# Side-chain replacements in a nanobody against a Branchiostoma fatty acid-binding protein

A site that mixes exposed nonpolar side chains with charges and backbone polar groups poses a chemical problem: a binder must cover the former without leaving the latter deprived of both water and partners. Our example spans helix, strand and loop residues of the liver-like fatty acid-binding protein 2 from Branchiostoma.

Target sequence: MPFDIGKTNGTWKVNRTSDNYIQLLGKLGVPEDIAKKSLDAEYPLQMTVSGDSFSSKMEVMGKTVENSYTLGVEGMEQDALGKTRKVTYTQEGDCLVSVYPDYDGMGLVFRHSRRFLDDNTLHLDMTVGDLEGWSESKRC

Starting nanobody: EVQLQASGGGLVQAGGSLRLSCAASRSFTQFELRGWYRQAPGKQRELVASITSYGITNYPDSVKGRFAISRDNAENTVYLQMNSLKPEDTAVYYCNTLTVFGLSFWGQGTQVTVSS

Predicted complex (target, then binder):
Amino acid sequence: MPFDIGKTNGTWKVNRTSDNYIQLLGKLGVPEDIAKKSLDAEYPLQMTVSGDSFSSKMEVMGKTVENSYTLGVEGMEQDALGKTRKVTYTQEGDCLVSVYPDYDGMGLVFRHSRRFLDDNTLHLDMTVGDLEGWSESKRC
Amino acid sequence: EVQLQASGGGLVQAGGSLRLSCAASRSFTQFELRGWYRQAPGKQRELVASITSYGITNYPDSVKGRFAISRDNAENTVYLQMNSLKPEDTAVYYCNTLTVFGLSFWGQGTQVTVSS
Repeated sequence: MPFDIGKTNGTWKVNRTSDNYIQLLGKLGVPEDIAKKSLDAEYPLQMTVSGDSFSSKMEVMGKTVENSYTLGVEGMEQDALGKTRKVTYTQEGDCLVSVYPDYDGMGLVFRHSRRFLDDNTLHLDMTVGDLEGWSESKRC
Repeated sequence: EVQLQASGGGLVQAGGSLRLSCAASRSFTQFELRGWYRQAPGKQRELVASITSYGITNYPDSVKGRFAISRDNAENTVYLQMNSLKPEDTAVYYCNTLTVFGLSFWGQGTQVTVSS
């Protein structure tokens, strides 16, 4: 079955990770203290789906950040600080996959694959350059 | 955990100037917004300046044109230059870092007192 983007709506928390997860986030440029603190934080997902397109909405730093995507079409994603990155989302079996061909402006490829293990559990595989790891989040 | 050390507070007469410093124990990253906040007795803590690692700044109207935030990446330090100080600027000033992921880290405050 294809990945149900609308089912991601809700609040989630990281439940468990691969041993190298903090190292993996570090390769994305996330300092260790931020990465560790993120493991204790709840995070909301807000998604609106229309056909092959979807949008995400995030409230951060007192701002609403909204991005729109069309499956299979390279787009631009903007973060809360205004930095933009190219990204392509695709459906691959039961997975939703995002690929950033140049996450850091210096050629770092970042691939993120999401699948449901059940209605309340997301499994997330990550490839950052030559490193691979994973996390799982539970709905709360 | 990043350590943020605010310093430079003190007593100054109205119309005077002060420069606050916030030294960090690690580099300023592209995922962070560094900010100065203040809290007067009995009041809510409020933002007075913020800066990205790219140098983009933001100020509320209450301090715009009087306060300037800047950074020194080599020293992992963010500064707040406060000019034309008013008694209403009297508060404890705190620095923080706030991330694109919604997480924050706070330093200890430094007292600024502006006498009339």

All structures and binding effects here are computed predictions, with no experimental measurement behind them. Numbering runs sequentially along each chain and follows no antibody scheme.

At the start, the binder's CDR1 loop lies against target residues Leu28 to Pro31, while CDR3 meets helical Ile34, Lys37 and Ser38. Both loops also reach the target's Met61 and Leu81. Each trial modifies the best design so far, called the parent, and is judged against it.

## Trial 1: Leu98Lys, Gly102Asn and Ser104Asp

Together, these CDR3 replacements are predicted to be helpful, and the variant becomes the parent. Where Gly102 only grazes the target's Val60, Asn102 hydrogen-bonds to the target backbone at Glu59. Lys98 rests on target Met61 as leucine does, and Asp104 gives up serine's faint contact with target Lys37.

Nearby packing shifts too: binder Val100, for example, leaves the target's Leu81 and gains Val60 and Met61. The new hydrogen bond may contribute, but this trial cannot separate the three changes.

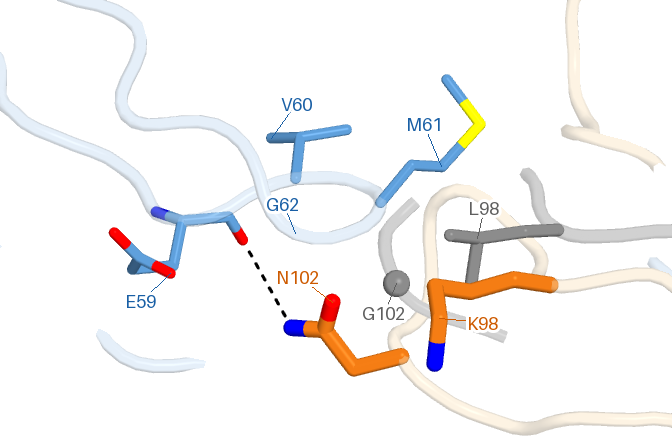
Gly102Asn and Leu98Lys beside target Glu59 to Gly62, with old side chains gray, new ones orange and target residues blue. The close-ups each come from a single predicted structure, whose polar contacts are dashed; a bond that most other predictions lack is treated as absent in the text.

## Trial 2: Phe31Tyr

Phe31Tyr, in CDR1, is predicted to be harmless but no improvement, so the parent stays. Phenylalanine lies against target Gly29, Val30 and Pro31. Tyrosine trades Pro31 for Leu28 and hydrogen-bonds to the target's Tyr103 and Leu28 backbone. These bonds may only repay the cost of taking a hydroxyl out of water.

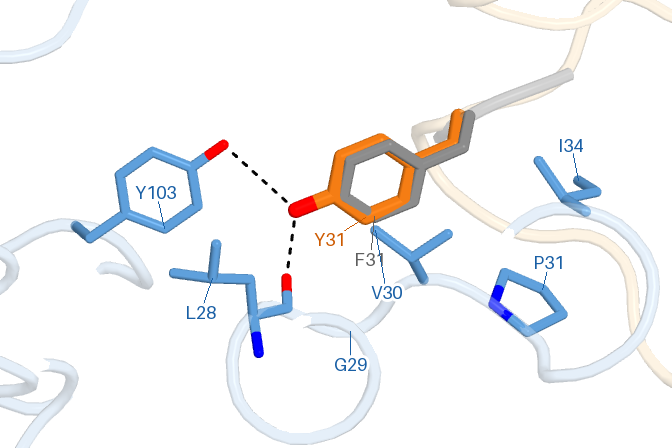
Phe31Tyr with target Leu28 to Pro31, Ile34 and Tyr103.

## Trial 3: Asn102Asp

With Asn102Asp, the modelled interaction gets much weaker. The parent's amide bonds to the backbone of target Glu59, whereas the variant cannot be placed reliably. Aspartate has a similar shape, but its side chain lacks a hydrogen-bond donor and brings negative charge near a glutamate, either of which could explain the loss.

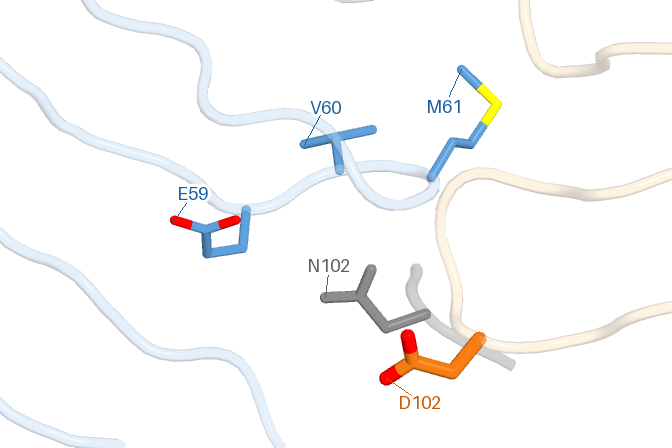
Asn102Asp near target Glu59, Val60 and Met61.

## Trial 4: Glu32Gln

Glu32Gln is predicted to be very harmful. In the parent, this CDR1 glutamate leans on target Ile34; with the neutral amide, the binding arrangement becomes uncertain. Glutamine should be able to pack similarly, so that contact does not explain the result.

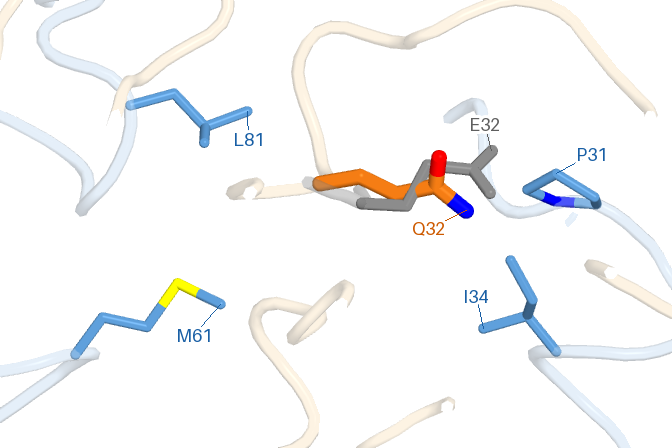
Glu32Gln among target Pro31, Ile34, Met61 and Leu81.

## Trial 5: Phe31Ala, Glu32Phe and Thr52Ile

This combination makes the modelled interaction far weaker. The parent's Phe31 covers target Gly29 to Pro31, its Glu32 meets target Ile34, and its Thr52, in CDR2, touches target Leu81. No dependable complex emerges for the variant. Removing one ring and adding another next door may disrupt the fit of CDR1, though no single replacement can be blamed.

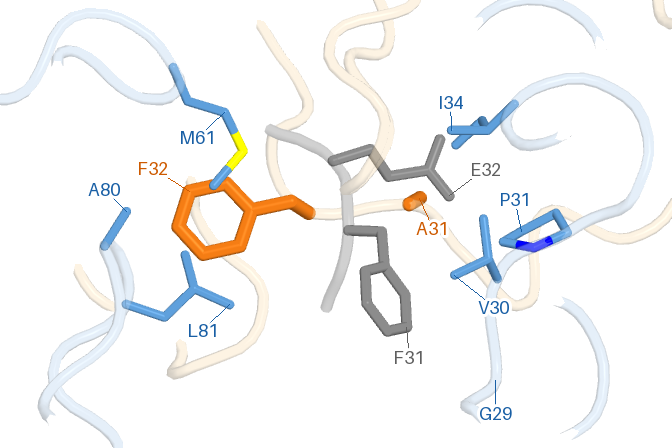
Phe31Ala and Glu32Phe, overlaid on the parent's pose, near target Gly29 to Pro31, Ile34, Met61 and Leu81.

## Trial 6: Phe105Arg

The prediction for Phe105Arg is strongly harmful. The parent's CDR3 ring lies across Asp33, Ile34 and Lys37 of the target helix, while the variant's position is unresolved. Arginine probably covers this surface poorly and brings positive charge close to that lysine.

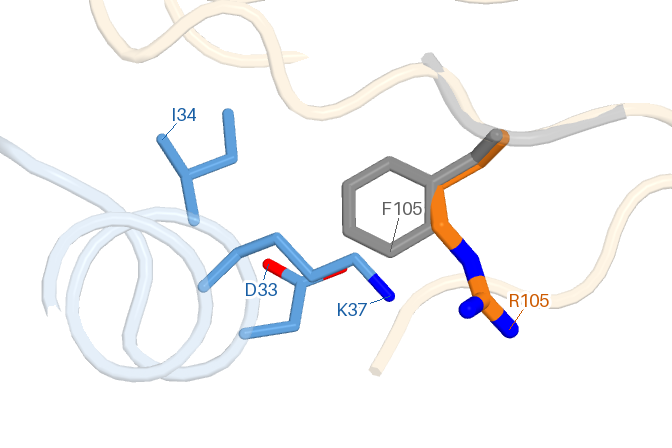
Phe105Arg, superimposed on the parent's pose, beside target Asp33, Ile34 and Lys37.

## Trial 7: Phe105His

Phe105His leaves the modelled interaction much weaker. No trustworthy placement shows whether histidine keeps the packing on target Asp33, Ile34 and Lys37. A smaller, more polar ring apparently cannot stand in for phenylalanine, which suggests that a broad nonpolar face matters here.

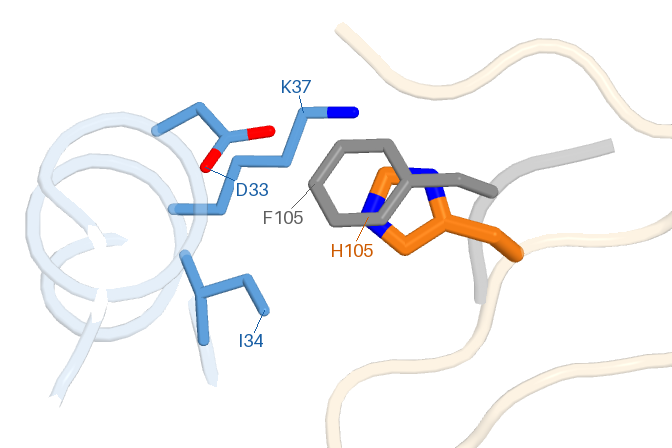
Phe105His with target Asp33, Ile34 and Lys37.

## Trial 8: Leu103Lys

Leu103Lys, in CDR3, is predicted to be severely harmful. Leucine sits against target Lys37, Asp40 and Ala41, but the lysine variant finds no well-defined pose. A nearby aspartate does not guarantee a useful salt bridge: lost nonpolar packing and repulsion from Lys37 may dominate.

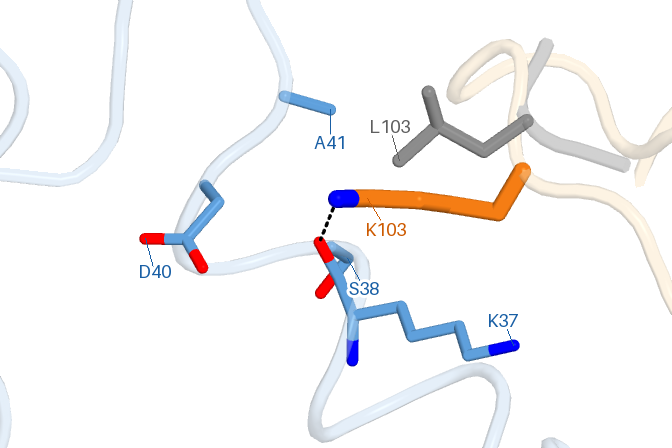
Leu103Lys near target Lys37, Ser38, Asp40 and Ala41.

## Trial 9: Leu103Arg

The modelled interaction gets far weaker with Leu103Arg. Leucine's contacts with target Lys37, Asp40 and Ala41 again give way to an uncertain complex. Two positive side chains now fare alike, suggesting that this stretch of helix prefers a nonpolar partner.

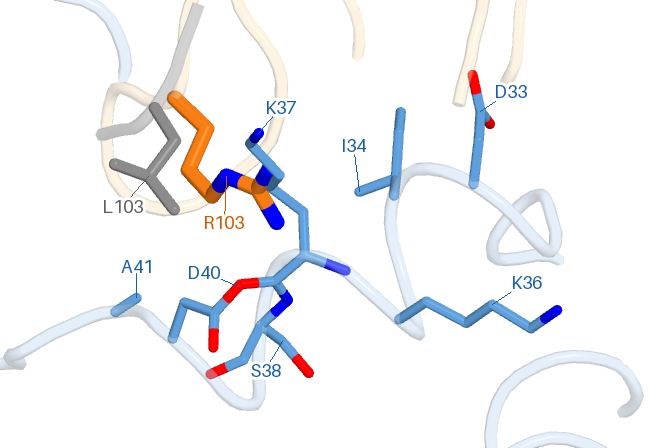
Leu103Arg, laid onto the parent's pose, with target residues including Lys37, Asp40 and Ala41.

## Trial 10: Phe31Thr, Thr99His and Val100Met

As a set, these replacements are predicted to be very harmful. Thr31 hydrogen-bonds to the backbone of target Gly29 but loses the ring's packing along that loop. His99 retains threonine's contact with target Ile34. Whereas Val100 fits against target Val60 and Met61, Met100 merely brushes Val60, Asp79 and Ala80.

Elsewhere, binder Glu32 and Leu103 lose target Ile34 and Ala41, respectively, while binder Leu33 regains target Leu81. The lost packing plausibly outweighs the gains.

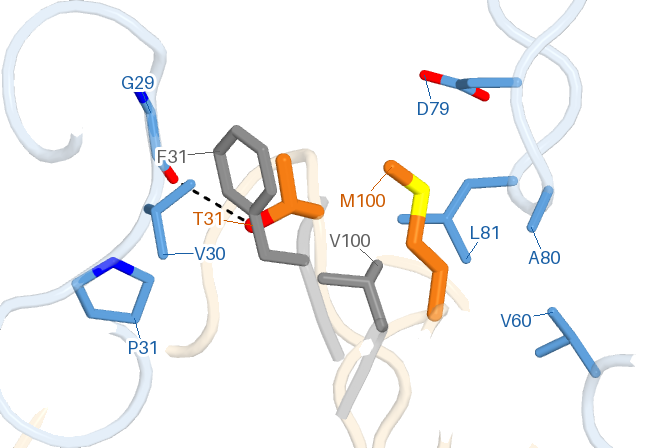
Phe31Thr and Val100Met with target Gly29 to Pro31, Val60 and Asp79 to Leu81.

## Trial 11: Phe31Met

Phe31Met makes the modelled interaction weaker. Methionine touches the same target residues, Gly29 to Pro31. Binder Glu1 even gains a salt bridge to target Lys37, and binder Phe101 reaches target Val30. The contacts do not account for the decline; perhaps a flexible chain fits the loop less well than a rigid ring.

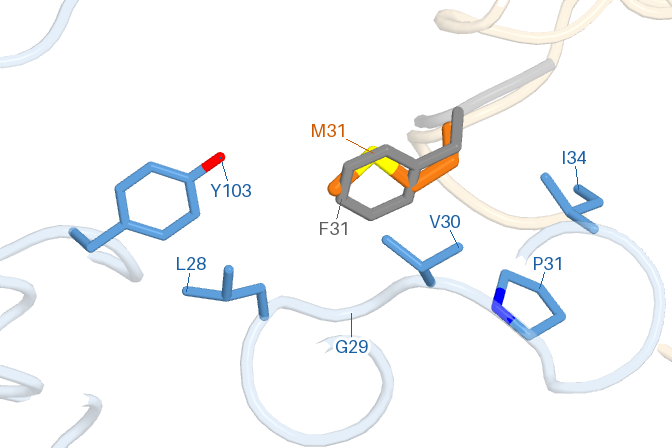
Phe31Met beside target Leu28 to Pro31, Ile34 and Tyr103.

## Trial 12: Asn102Gly

The reversion Asn102Gly is predicted to be harmful. The hydrogen bond to the backbone of target Glu59 disappears, and glycine makes no lasting contact. This isolates one replacement from trial 1 and supports a contribution from asparagine, through its bond or perhaps by limiting loop flexibility.

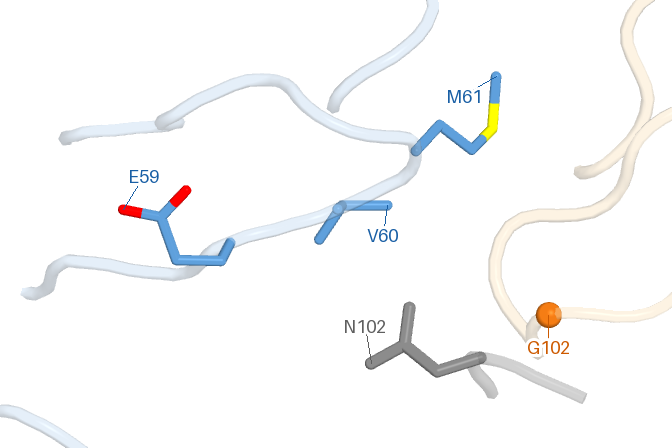
Asn102Gly near target Glu59, Val60 and Met61.

## Trial 13: Leu103Phe

With Leu103Phe, the modelled interaction gets stronger, and the replacement is carried forward. The side chain keeps target Lys37 but exchanges Asp40 and Ala41 for Ile34 and Ser38. The larger ring probably extends the nonpolar cover over Ile34, consistent with the poor showing of charged residues at this position.

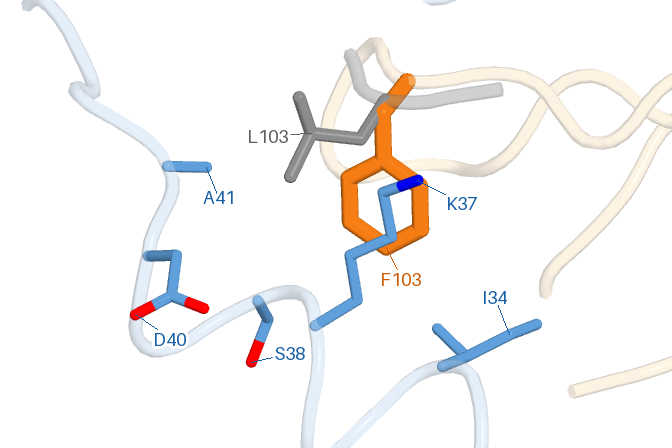
Leu103Phe with target Ile34, Lys37, Ser38, Asp40 and Ala41.

## Trial 14: Tyr54Asp, Val100Thr and Phe105Ile

These three replacements are predicted to be highly harmful. In the parent, CDR2's Tyr54 meets target Leu81, Val100 meets target Met61, and Phe105 lies on target Asp33 and Lys37. The variant's contacts cannot be assigned with confidence. Each change reduces nonpolar surface, a plausible shared cause, but their individual costs are unknown.

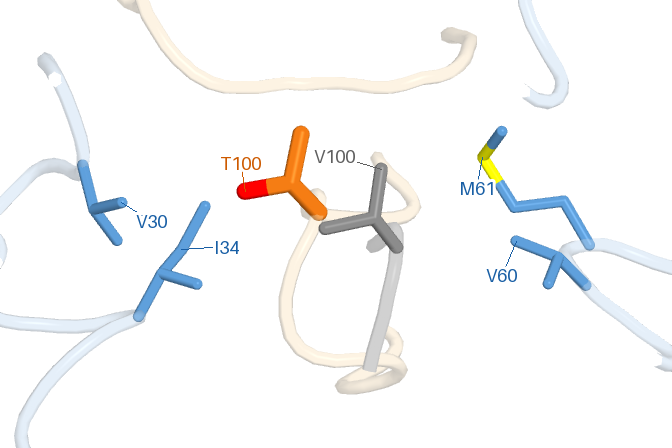
Val100Thr, overlaid on the parent's pose, among target Val30, Ile34, Val60 and Met61.

## Trial 15: Phe31Tyr

On the parent carrying Phe103, Phe31Tyr is predicted to be helpful, and it is kept. Both rings contact target Leu28, Gly29 and Val30, and tyrosine adds hydrogen bonds to the target's Tyr103 and Leu28 backbone.

The same bonds bring no net gain in trial 2. Here the parent's phenylalanine already reaches Leu28, so the hydroxyl may fit with less rearrangement. A replacement's value can depend on the rest of the binder.

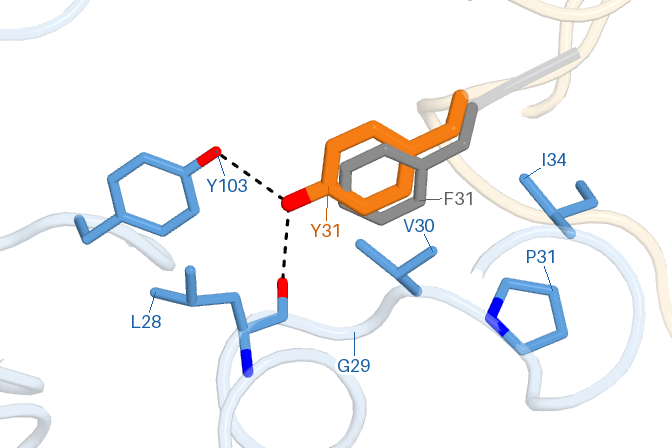
Phe31Tyr beside target Leu28 to Pro31, Ile34 and Tyr103.

## Trial 16: Leu33Ile

Leu33Ile, in CDR1, makes the modelled interaction much weaker. Both isomers touch target Met61 and Leu81, but the binder's neighbouring Glu32 loses target Ile34. Isoleucine branches closer to the backbone and may displace the loop, although the contacts alone hardly explain so large an effect.

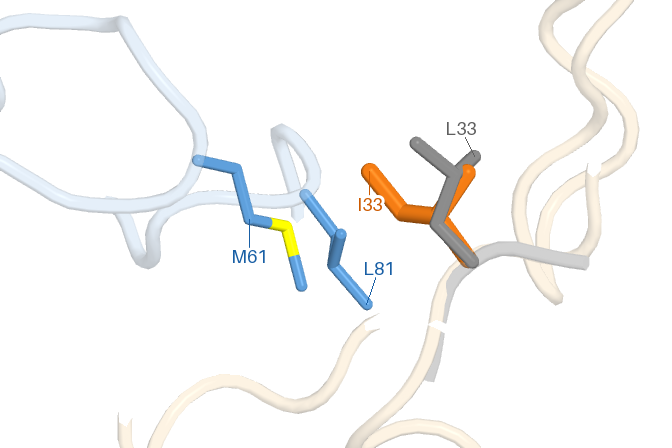
Leu33Ile with target Met61 and Leu81.

## Trial 17: Tyr31Ser

Tyr31Ser is predicted to be very harmful. Tyrosine's packing and its hydrogen bonds to target Leu28 and Tyr103 vanish, and serine only skims target Gly29 to Pro31, Ile34 and Met61. A new contact between binder Phe101 and target Val30 does not compensate. The hydroxyl seems to need the ring to carry it to its partners.

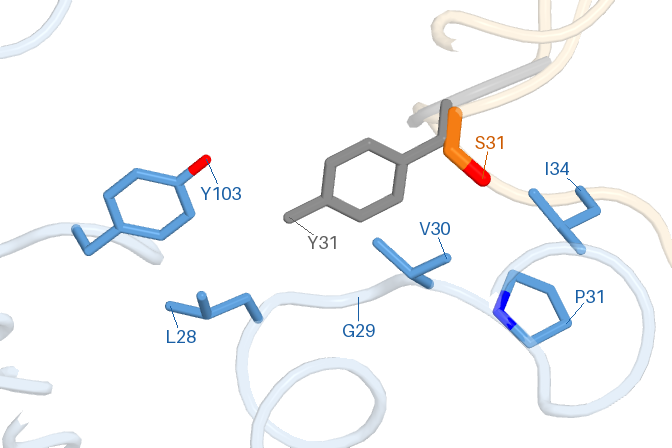
Tyr31Ser near target Leu28 to Pro31, Ile34 and Tyr103.

## Trial 18: Leu33Ile, Ile56Asp and Phe103Leu

With these replacements, the modelled interaction gets far weaker. Ile33 adds target Val60 to Met61 and Leu81. In CDR2, Asp56 grazes target Lys63, where isoleucine has no stable contact. Leu103 keeps target Lys37 but trades Ile34 and Ser38 for Ala41, and binder Asn102 loses its hydrogen bonds to the target backbone at Glu59 and Met61.

Trials 13 and 16 already disfavor two of these changes, so the effect of Ile56Asp remains unknown.

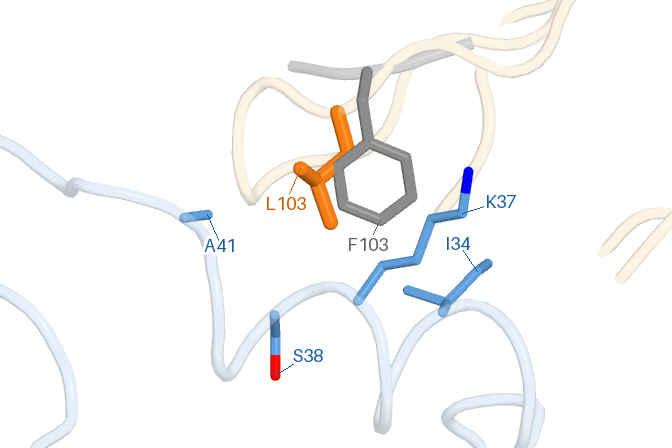
Phe103Leu beside target Ile34, Lys37, Ser38 and Ala41.

## The resulting design

The best design is that of trial 15, carrying Phe31Tyr, Leu98Lys, Gly102Asn, Leu103Phe and Ser104Asp. Its modelled interaction is much stronger than that of the starting nanobody, and its interface is predicted with confidence.

Final sequence: EVQLQASGGGLVQAGGSLRLSCAASRSFTQYELRGWYRQAPGKQRELVASITSYGITNYPDSVKGRFAISRDNAENTVYLQMNSLKPEDTAVYYCNTKTVFNFDFWGQGTQVTVSS

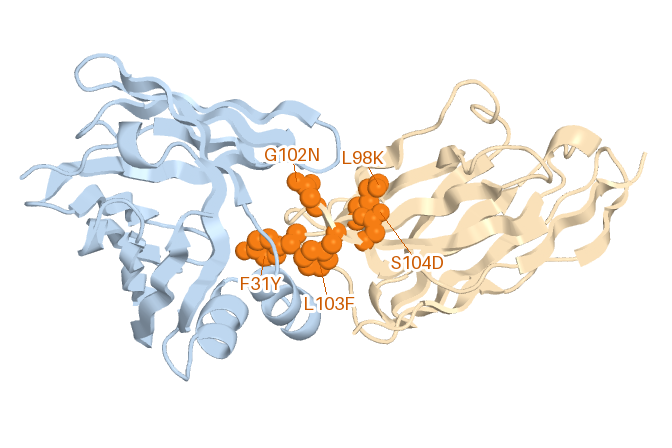
The whole final complex, with the target pale blue, the binder pale orange and side chains that differ from the start as orange spheres.

## What this target wants from a binder

The predictions favor broad nonpolar rings at binder positions 103 and 105, covering the target helix around Ile34 and Lys37. At binder position 31 they favor an aromatic ring against target Leu28 to Val30, preferably a hydrogen-bonding tyrosine once Phe103 is present. At binder position 102 they favor asparagine, a neutral amide that can bond to the target backbone at Glu59 and Met61.

They also favor retaining binder Glu32 against target Ile34, and binder Leu33 against target Met61 and Leu81. The binder's Lys98, Val100 and Asp104 are never tested alone, so their separate value is unsettled.

The predictions argue against positive charge at binder positions 103 and 105, histidine at 105, aspartate or glycine at 102, and small or flexible side chains at 31. Even replacements as conservative as Glu32Gln and Leu33Ile carry a large predicted cost.